# Side-chain replacements in a minibinder against a RICIN domain-containing protein

The target is a RICIN domain-containing protein from an unclassified Microbacterium.

Target sequence: GYSQLAASHSGKCLTLRDGKTADGTSYSQWNCGVTSGASYLQFELRPAGTVTIVAEESGKAVGVSGTAAPARQQTITGAASHKWTIVPKPNGKFQLKNVATGACLAVSGSRAAVSTQYCQ

Starting minibinder sequence: MRRREFLLRPEDENLPEPVIFQGLATGAYVVIYREDGRQKAKAVWRYRGRRRVLDFDSAAEALAFMAENSDRIREEVRRSQ

Here is the predicted structure of the unmutated complex.
Amino acid sequence: GYSQLAASHSGKCLTLRDGKTADGTSYSQWNCGVTSGASYLQFELRPAGTVTIVAEESGKAVGVSGTAAPARQQTITGAASHKWTIVPKPNGKFQLKNVATGACLAVSGSRAAVSTQYCQ
Amino acid sequence: MRRREFLLRPEDENLPEPVIFQGLATGAYVVIYREDGRQKAKAVWRYRGRRRVLDFDSAAEALAFMAENSDRIREEVRRSQ
Repeated sequence: GYSQLAASHSGKCLTLRDGKTADGTSYSQWNCGVTSGASYLQFELRPAGTVTIVAEESGKAVGVSGTAAPARQQTITGAASHKWTIVPKPNGKFQLKNVATGACLAVSGSRAAVSTQYCQ
Repeated sequence: MRRREFLLRPEDENLPEPVIFQGLATGAYVVIYREDGRQKAKAVWRYRGRRRVLDFDSAAEALAFMAENSDRIREEVRRSQ
């Protein structure tokens, strides 16, 4: 099975733009019930306490190229920029901290691109 | 303030029935379910031919546990063949 990632502030889900499968396709937040494959993700356990986040639609990882950079799908290579640590928060919430940059997955507004920002 | 916080939404939200979320190809997984309106989870894998099960108050805590212990869990599953 798969799960969706819902942003706590908006209740909307991280979704591949237009359901596209190409490397570099960006994530945005979108209504969770819209497209079956575009918003479903699987966590794969990786060494050293990390995970990759894999899109059902493409089999590709969620990655970033720098702090504040947009989150995009990328072919899985084992790169640190494709790996995340899970930081639990109260009430079943969590943050996802990027291994390469130390920044956390972030969204703003209802349709804003998904990116990373300093964890706080 | 909470723009960096996320929840997992299981593929099937028909609680209280468990939804299996598998993050590995090797028989280690998280079961996400609701009990009295609260998200709960179990981390599940094999150890010495037996099914190990640990309970958590959320899918996030179960996944964090499995990730933090990934080297051990992957080895235990491999040896249980």

All structures and outcomes described here are computed predictions, and none has been measured in the laboratory.

## Step 1. R3L

The predicted interface after R3L is far less stable than that of the starting design, which remains the baseline. Binder R3, in the N-terminal loop, rests against target H9 and forms a backbone hydrogen bond with target V107. With leucine there, the binder cannot be placed reliably on the target, so no new contacts are available to explain the loss.

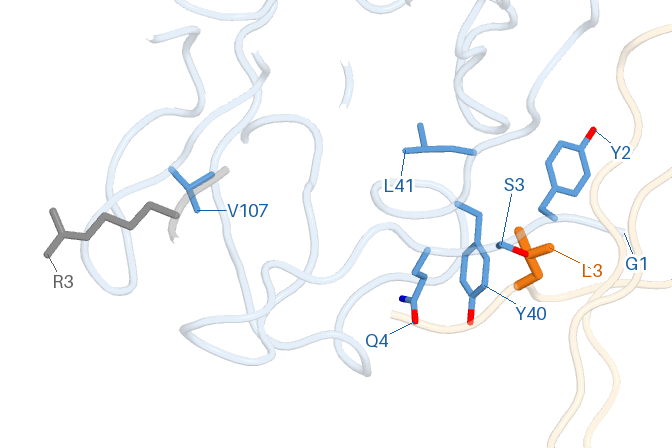
R3L overlaid on the earlier pose, with the old side chain in gray, the new one in orange, and target residues including Y2, Y40 and V107 in blue. Each close-up shows one of several predicted models, with close polar atoms joined by dashes; the text goes by what most predictions agree on, which may be fewer bonds.

## Step 2. R4L

Once R4L is made, the modelled interaction is strengthened, and this variant becomes the baseline. The loop arginine lies against target Q95, C104 and A106 and hydrogen-bonds to the backbone of target Y118. Leucine instead pairs its backbone with target L105 and settles among target L105, A106, V107 and V114, a nonpolar patch that probably suits an uncharged residue better. Binder M1 also gains target V107, S108 and Q117, while binder R3 releases target H9 and V107.

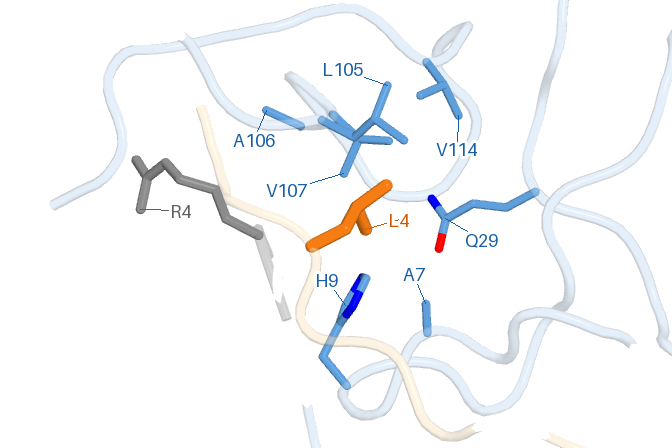
R4L with target L105, A106, V107 and V114.

## Step 3. F6L/F21W/D71E

Predicted engagement by the F6L/F21W/D71E variant is essentially unchanged, and the baseline is kept. On the binder's first strand, L6 retains target L5, F94 and L96 but loses target L105. Loop residue W21 only grazes target F43, where phenylalanine packed, and helix residue E71 largely gives up the aspartate's hold on target P47 and A48. These contacts may be dispensable, or offset by new ones such as binder R3 with target C119.

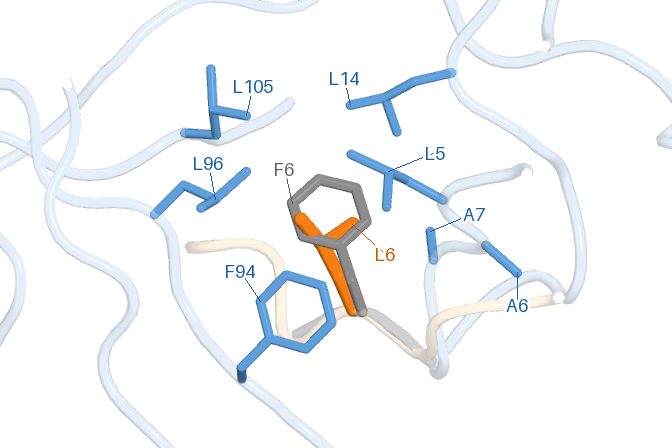
F6L with target L5, F94, L96 and L105.

## Step 4. L8F

Computationally, the binder carrying L8F binds less favorably than the baseline, so the replacement is dropped. Strand residue L8 touches target S3 and F94, whereas phenylalanine reaches target L5, F43 and F94. Meanwhile, binder S70 and D71 lose hydrogen bonds to the target backbone at G49 and A48. The ring suits its hydrophobic neighbors chemically, but its bulk may disturb the fit elsewhere.

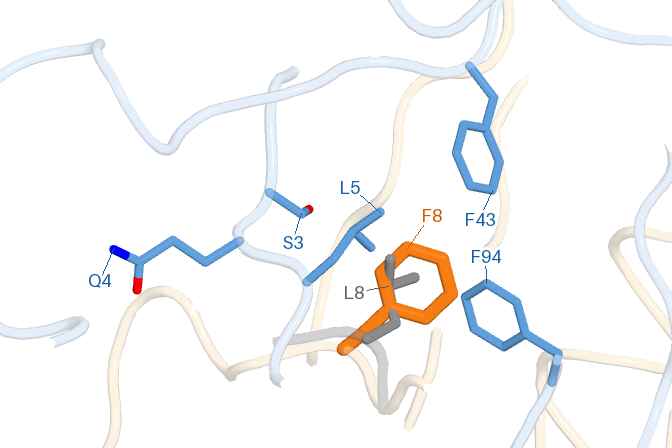
L8F with target S3, L5, F43 and F94.

## Step 5. E5Q/A67E/S70H

E5Q/A67E/S70H is predicted to reduce affinity sharply and is discarded. In the baseline, strand residue E5 bonds through its backbone to target S8 and lies beside target K89 and K93. On the binder's helix, A67 skims target L45, V51 and I86, and S70 hydrogen-bonds to the target backbone at R46 and G49. The variant yields no dependable bound arrangement. Lost charge pairing and crowding along the helix are both possible causes, which this step cannot separate.

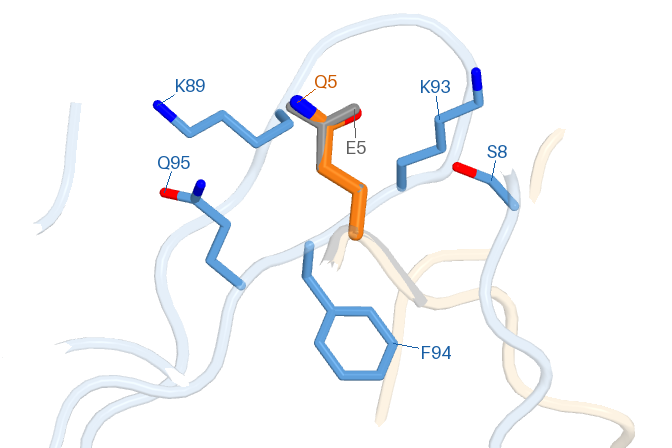
E5Q with target S8, K89 and K93.

## Step 6. E5W

The modelled interface after E5W is less stable, and the baseline stands. Tryptophan keeps the backbone pairing with target S8 and spreads over target K89, P90, K93 and Q95, but a further hydrogen bond to S8 disappears, as do binder M1's contacts with target V107, S108 and Q117. A likely reading is that broader packing does not make up for removing a negative charge beside the target's lysines.

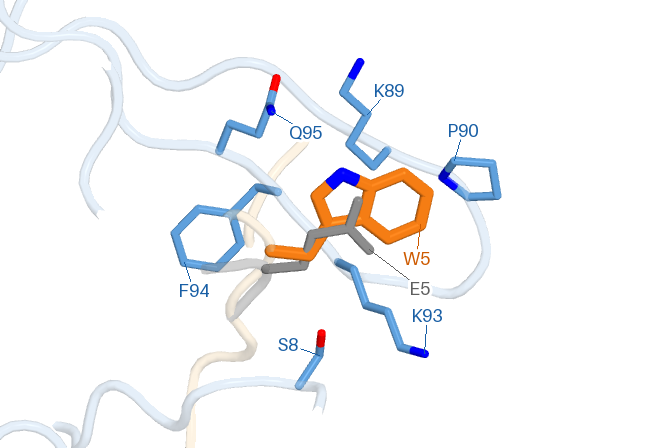
E5W with target S8, K89, P90, K93 and Q95.

## Step 7. L4S

Once L4S is made, the predicted interaction stays about level with the baseline, which retains leucine. Serine gives up most of the nonpolar patch, keeping target A106, and hydrogen-bonds to target Q95. Binder M1 loses its contacts as binder R3 returns to target H9 and V107. The loop thus appears to have alternative arrangements of similar value, and the gain in step 2 may owe more to removing arginine than to adding leucine.

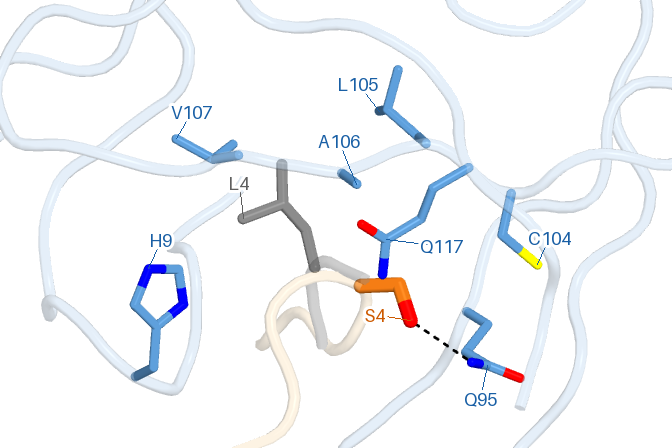
L4S with target Q95, L105, A106 and V107.

## Step 8. L7T

Engagement by the L7T variant intensifies in the prediction, making R4L/L7T the baseline. Leucine and threonine at this strand position both pair with the backbone of target A6 and touch target K93, so the contacts do not explain the gain. Threonine is β-branched and favors extended conformations, which might help hold the strand in its pairing geometry.

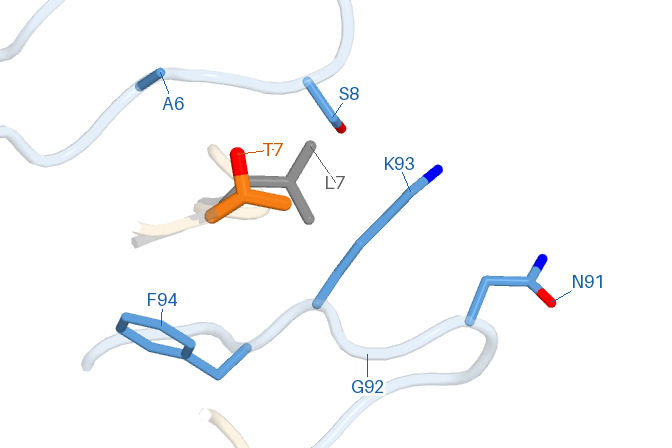
L7T with target A6, G92 and K93.

## Step 9. G23L/I73V/R74K

The binder carrying G23L/I73V/R74K is computed to bind far less favorably than the baseline and is set aside. Loop residue 23 exchanges a backbone hydrogen bond with target G1 for packing against target F43 and L45. On the binder's helix, V73 still meets target L45, while K74 bonds to the L45 backbone but lacks arginine's reach to target R46 and P47. Losing that reach or glycine's flexibility could matter, although neither is isolated here.

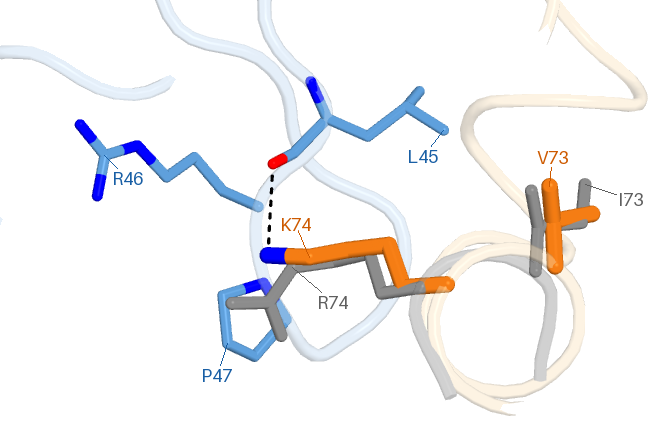
I73V/R74K with target L45, R46 and P47.

## Step 10. L8F

On the R4L/L7T baseline, L8F is again predicted to reduce affinity and is not kept. Leucine now contacts target L5 and F94, and the ring adds target S3 and F43, while binder E11 parts from target Y40. The lost contact differs from those in step 4, but both results suggest that extra volume here carries a cost at a distance.

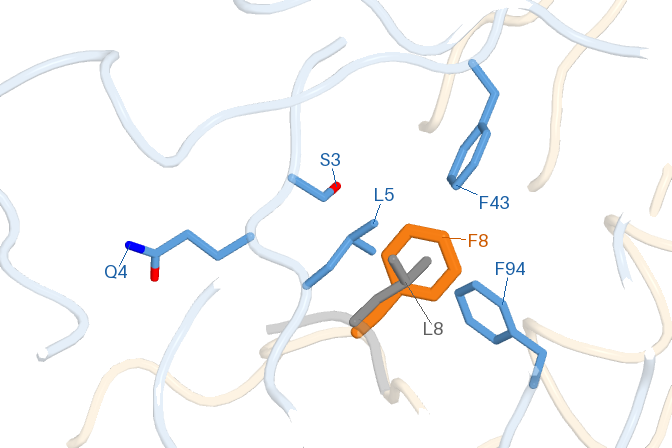
L8F with target S3, Q4, L5, F43 and F94.

## Step 11. R3L/E11R/I20R

The predicted interface after R3L/E11R/I20R is more stable, and all three loop replacements enter the baseline. Binder L3 keeps target Q117 and Q120 and adds C119, though arginine's bond to the target Y118 backbone goes. Binder R11 still rests on target Y40 and forms a salt bridge with target E56, which glutamate could not do. Binder residue 20 remains peripheral, but its neighbor F21 gains target F43 and L45.

The salt bridge is an attractive explanation, yet no single replacement can be credited. R3L, so damaging in step 1, is accommodated here, perhaps because the loop has rearranged since R4L.

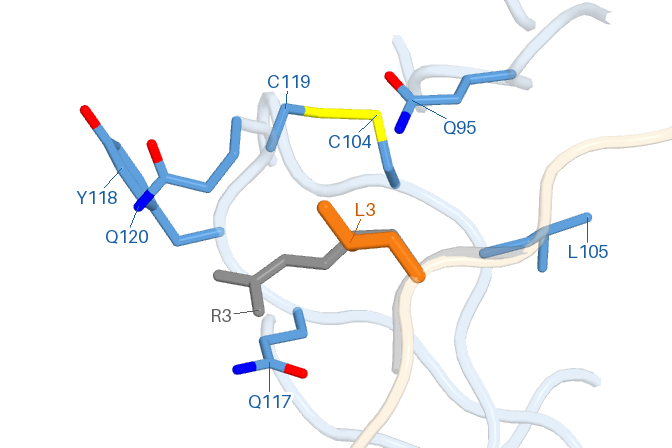
R3L with target Q117, Y118, C119 and Q120.

## Step 12. T7L/R11E/Q22P

Once T7L/R11E/Q22P is made, the modelled interaction is undermined, so the baseline holds. Binder L7 adds packing against target G92 and K93, but binder E11 keeps neither target Y40 nor the bridge to target E56. Proline at loop position 22, which has no amide hydrogen, loses glutamine's backbone bonds to target Q42 and F43. Each replacement could contribute, since two undo parts of earlier improvements and the third disrupts backbone pairing.

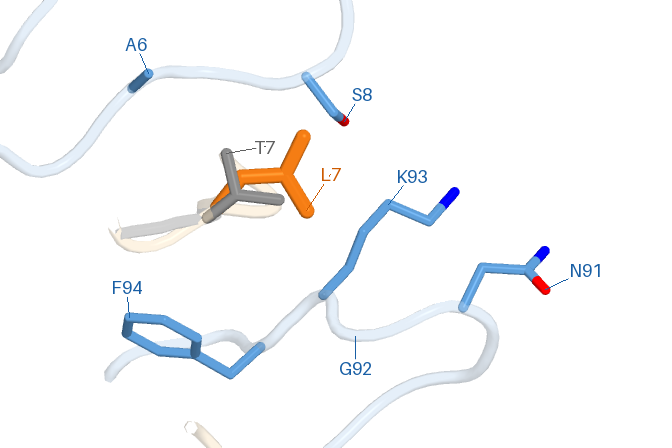
T7L with target A6, G92 and K93.

## Step 13. F6Y

Predicted engagement by the F6Y variant persists at about the same level, and the baseline keeps phenylalanine. Tyrosine preserves the backbone bond to target F94 and the packing against target L5, F94 and L96. It trades target L105 for A6, A7 and L14, and hydrogen-bonds to target Q29. That bond may only repay the cost of taking the hydroxyl out of water.

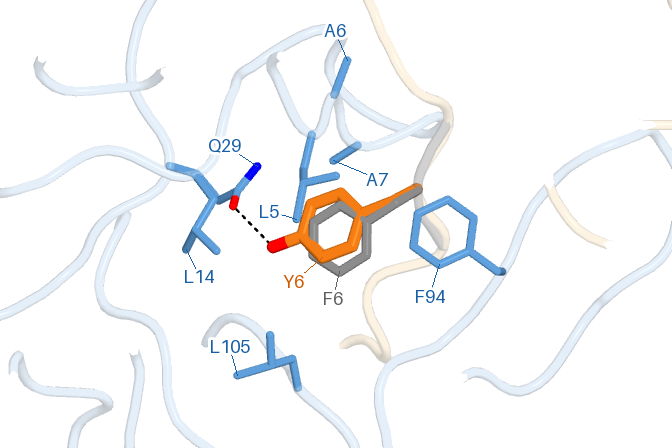
F6Y with target L5, L14, Q29 and F94.

## Step 14. F6Q

Computationally, the binder carrying F6Q compares unfavorably with the baseline and is rejected. Glutamine stays paired with and packed against target F94 but loses target L5, L96 and L105. Since tyrosine is tolerated here, as is leucine within the combination of step 3, the pocket seems to need nonpolar bulk more than a particular ring.

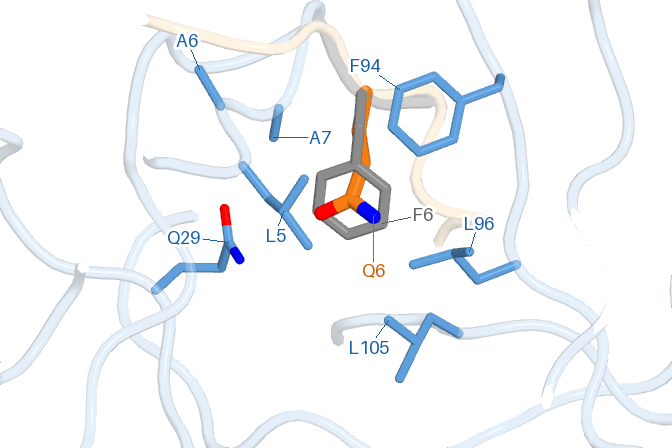
F6Q with target L5, F94, L96 and L105.

## Step 15. F21T

F21T is an affinity-reducing replacement in the prediction and is not adopted. The loop phenylalanine covers target F43 and L45, whereas threonine finds no lasting partner. Adjacent binder Q22 also loses its bond to target Q42 and its contact with target E44. The large hydrophobic side chain probably anchors this stretch of loop.

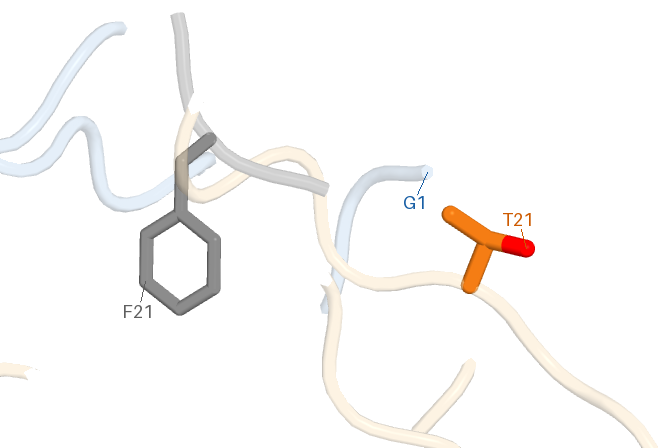
F21T with target G1, the earlier binder overlaid on the new pose.

## Step 16. R74K

The computed interface after R74K is less stable, so arginine stays. From the binder's helix it stretches across target L45, R46 and P47, while lysine makes no consistent contact. Binder F21 also leaves target F43, and binder Q22 loses its backbone bonds to the target. Because charge is conserved, arginine's length and flat guanidinium group are the likelier assets. Their loss may account for part of step 9.

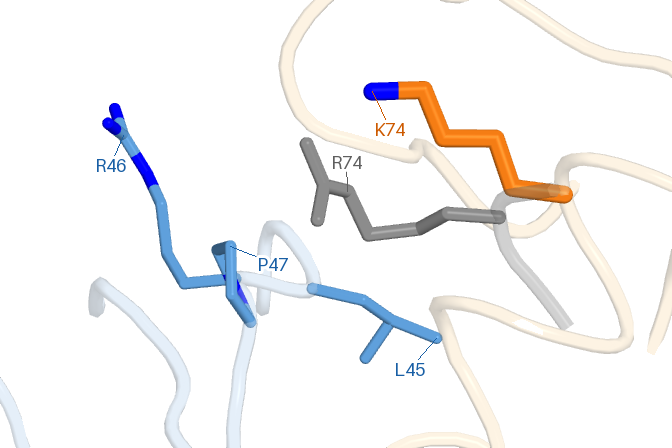
R74K with target L45, R46 and P47.

## Step 17. R2F/L3M/L24K

Once R2F/L3M/L24K is made, the predicted interaction weakens, and none of these loop replacements is carried forward. Binder F2 reproduces arginine's contacts with target H9 and V107, and binder M3 keeps target Q117 and C119 while exchanging Q120 for Y118. Binder K24 abandons the leucine's contact with target L45. A charge beside that hydrophobic residue is the most visible liability, although it is not tested alone.

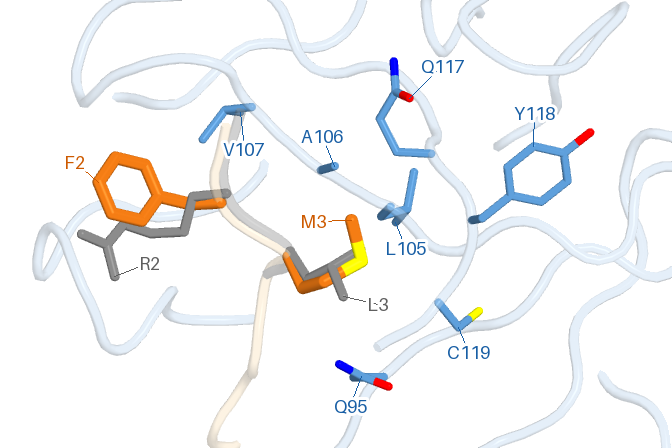
R2F/L3M with target V107, Q117, Y118 and C119.

## Step 18. E61P

Modelled engagement by the E61P variant wanes, leaving the baseline in place. Glutamate and proline alike only brush target P88, so direct contacts do not explain the decline. Proline may distort the binder's helix near A60 and A64, both of which lie against the target.

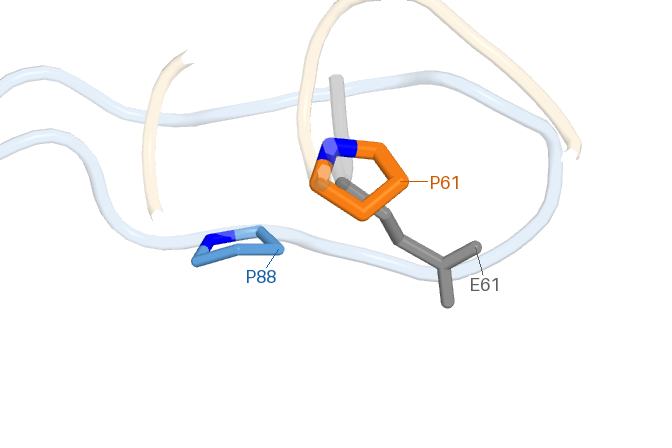
E61P with target P88.

## Step 19. L8F

With L8F added to the baseline from step 11, the binder is computed to bind less favorably, and leucine is retained. The ring adds target F43 to the existing contacts with target L5 and F94. However, binder F21 loses that same F43, binder Q22 its bond to target Q42, and binder E5 its contact with target K89. A decline in three backgrounds suggests that phenylalanine is too large for this position.

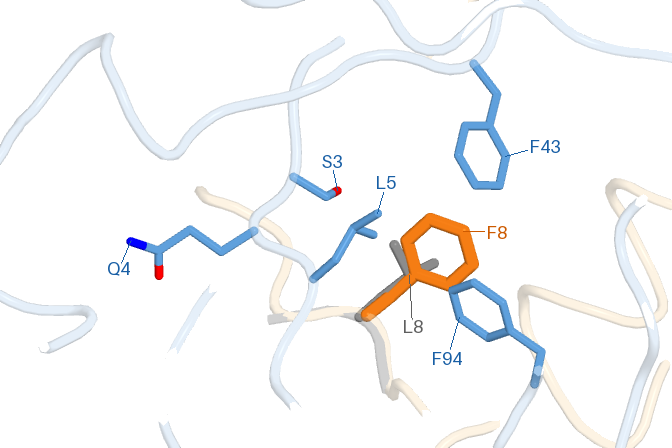
L8F with target L5, F43 and F94.

## The resulting design and what the target favors

The best design is R3L/R4L/L7T/E11R/I20R, reached in step 11. Its interface is confidently modelled and is predicted to be far better than that of the starting design.

Final sequence: MRLLEFTLRPRDENLPEPVRFQGLATGAYVVIYREDGRQKAKAVWRYRGRRRVLDFDSAAEALAFMAENSDRIREEVRRSQ

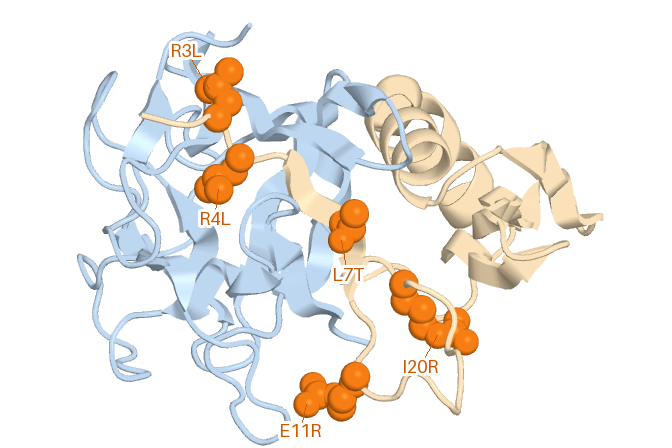
The final complex, with the target in pale blue, the binder in pale orange, and side chains that differ from the start as orange spheres.

The predictions favor a binder whose strand, residues 5 to 9, pairs its backbone with target Q4, A6, S8 and F94. Along it, they favor glutamate at position 5 beside target K89 and K93, a sizeable hydrophobic or aromatic residue at 6 against target L5, F94 and L96, threonine over leucine at 7, and leucine over phenylalanine at 8.

In the binder's loops, leucine or serine serves better than arginine at position 4, while leucine at 3 depends on its context. Arginine at 11 complements target E56, although its benefit is seen only in combination. The hydrophobic surface of target F43 and L45 is best served by binder F21, with L24 alongside and the Q22 backbone free to hydrogen-bond. From the helix, arginine at 74 spans target L45 to P47 as lysine does not.

The predictions argue against tryptophan at binder position 5, glutamine at 6, threonine at 21 and proline at 61. Combined replacements also suggest caution with proline at 22, a charge at 24, and larger side chains at 23, 67 and 70. Added bulk is not favored merely because it touches more of the target, since the strand, loops and helix appear to need to stay seated together.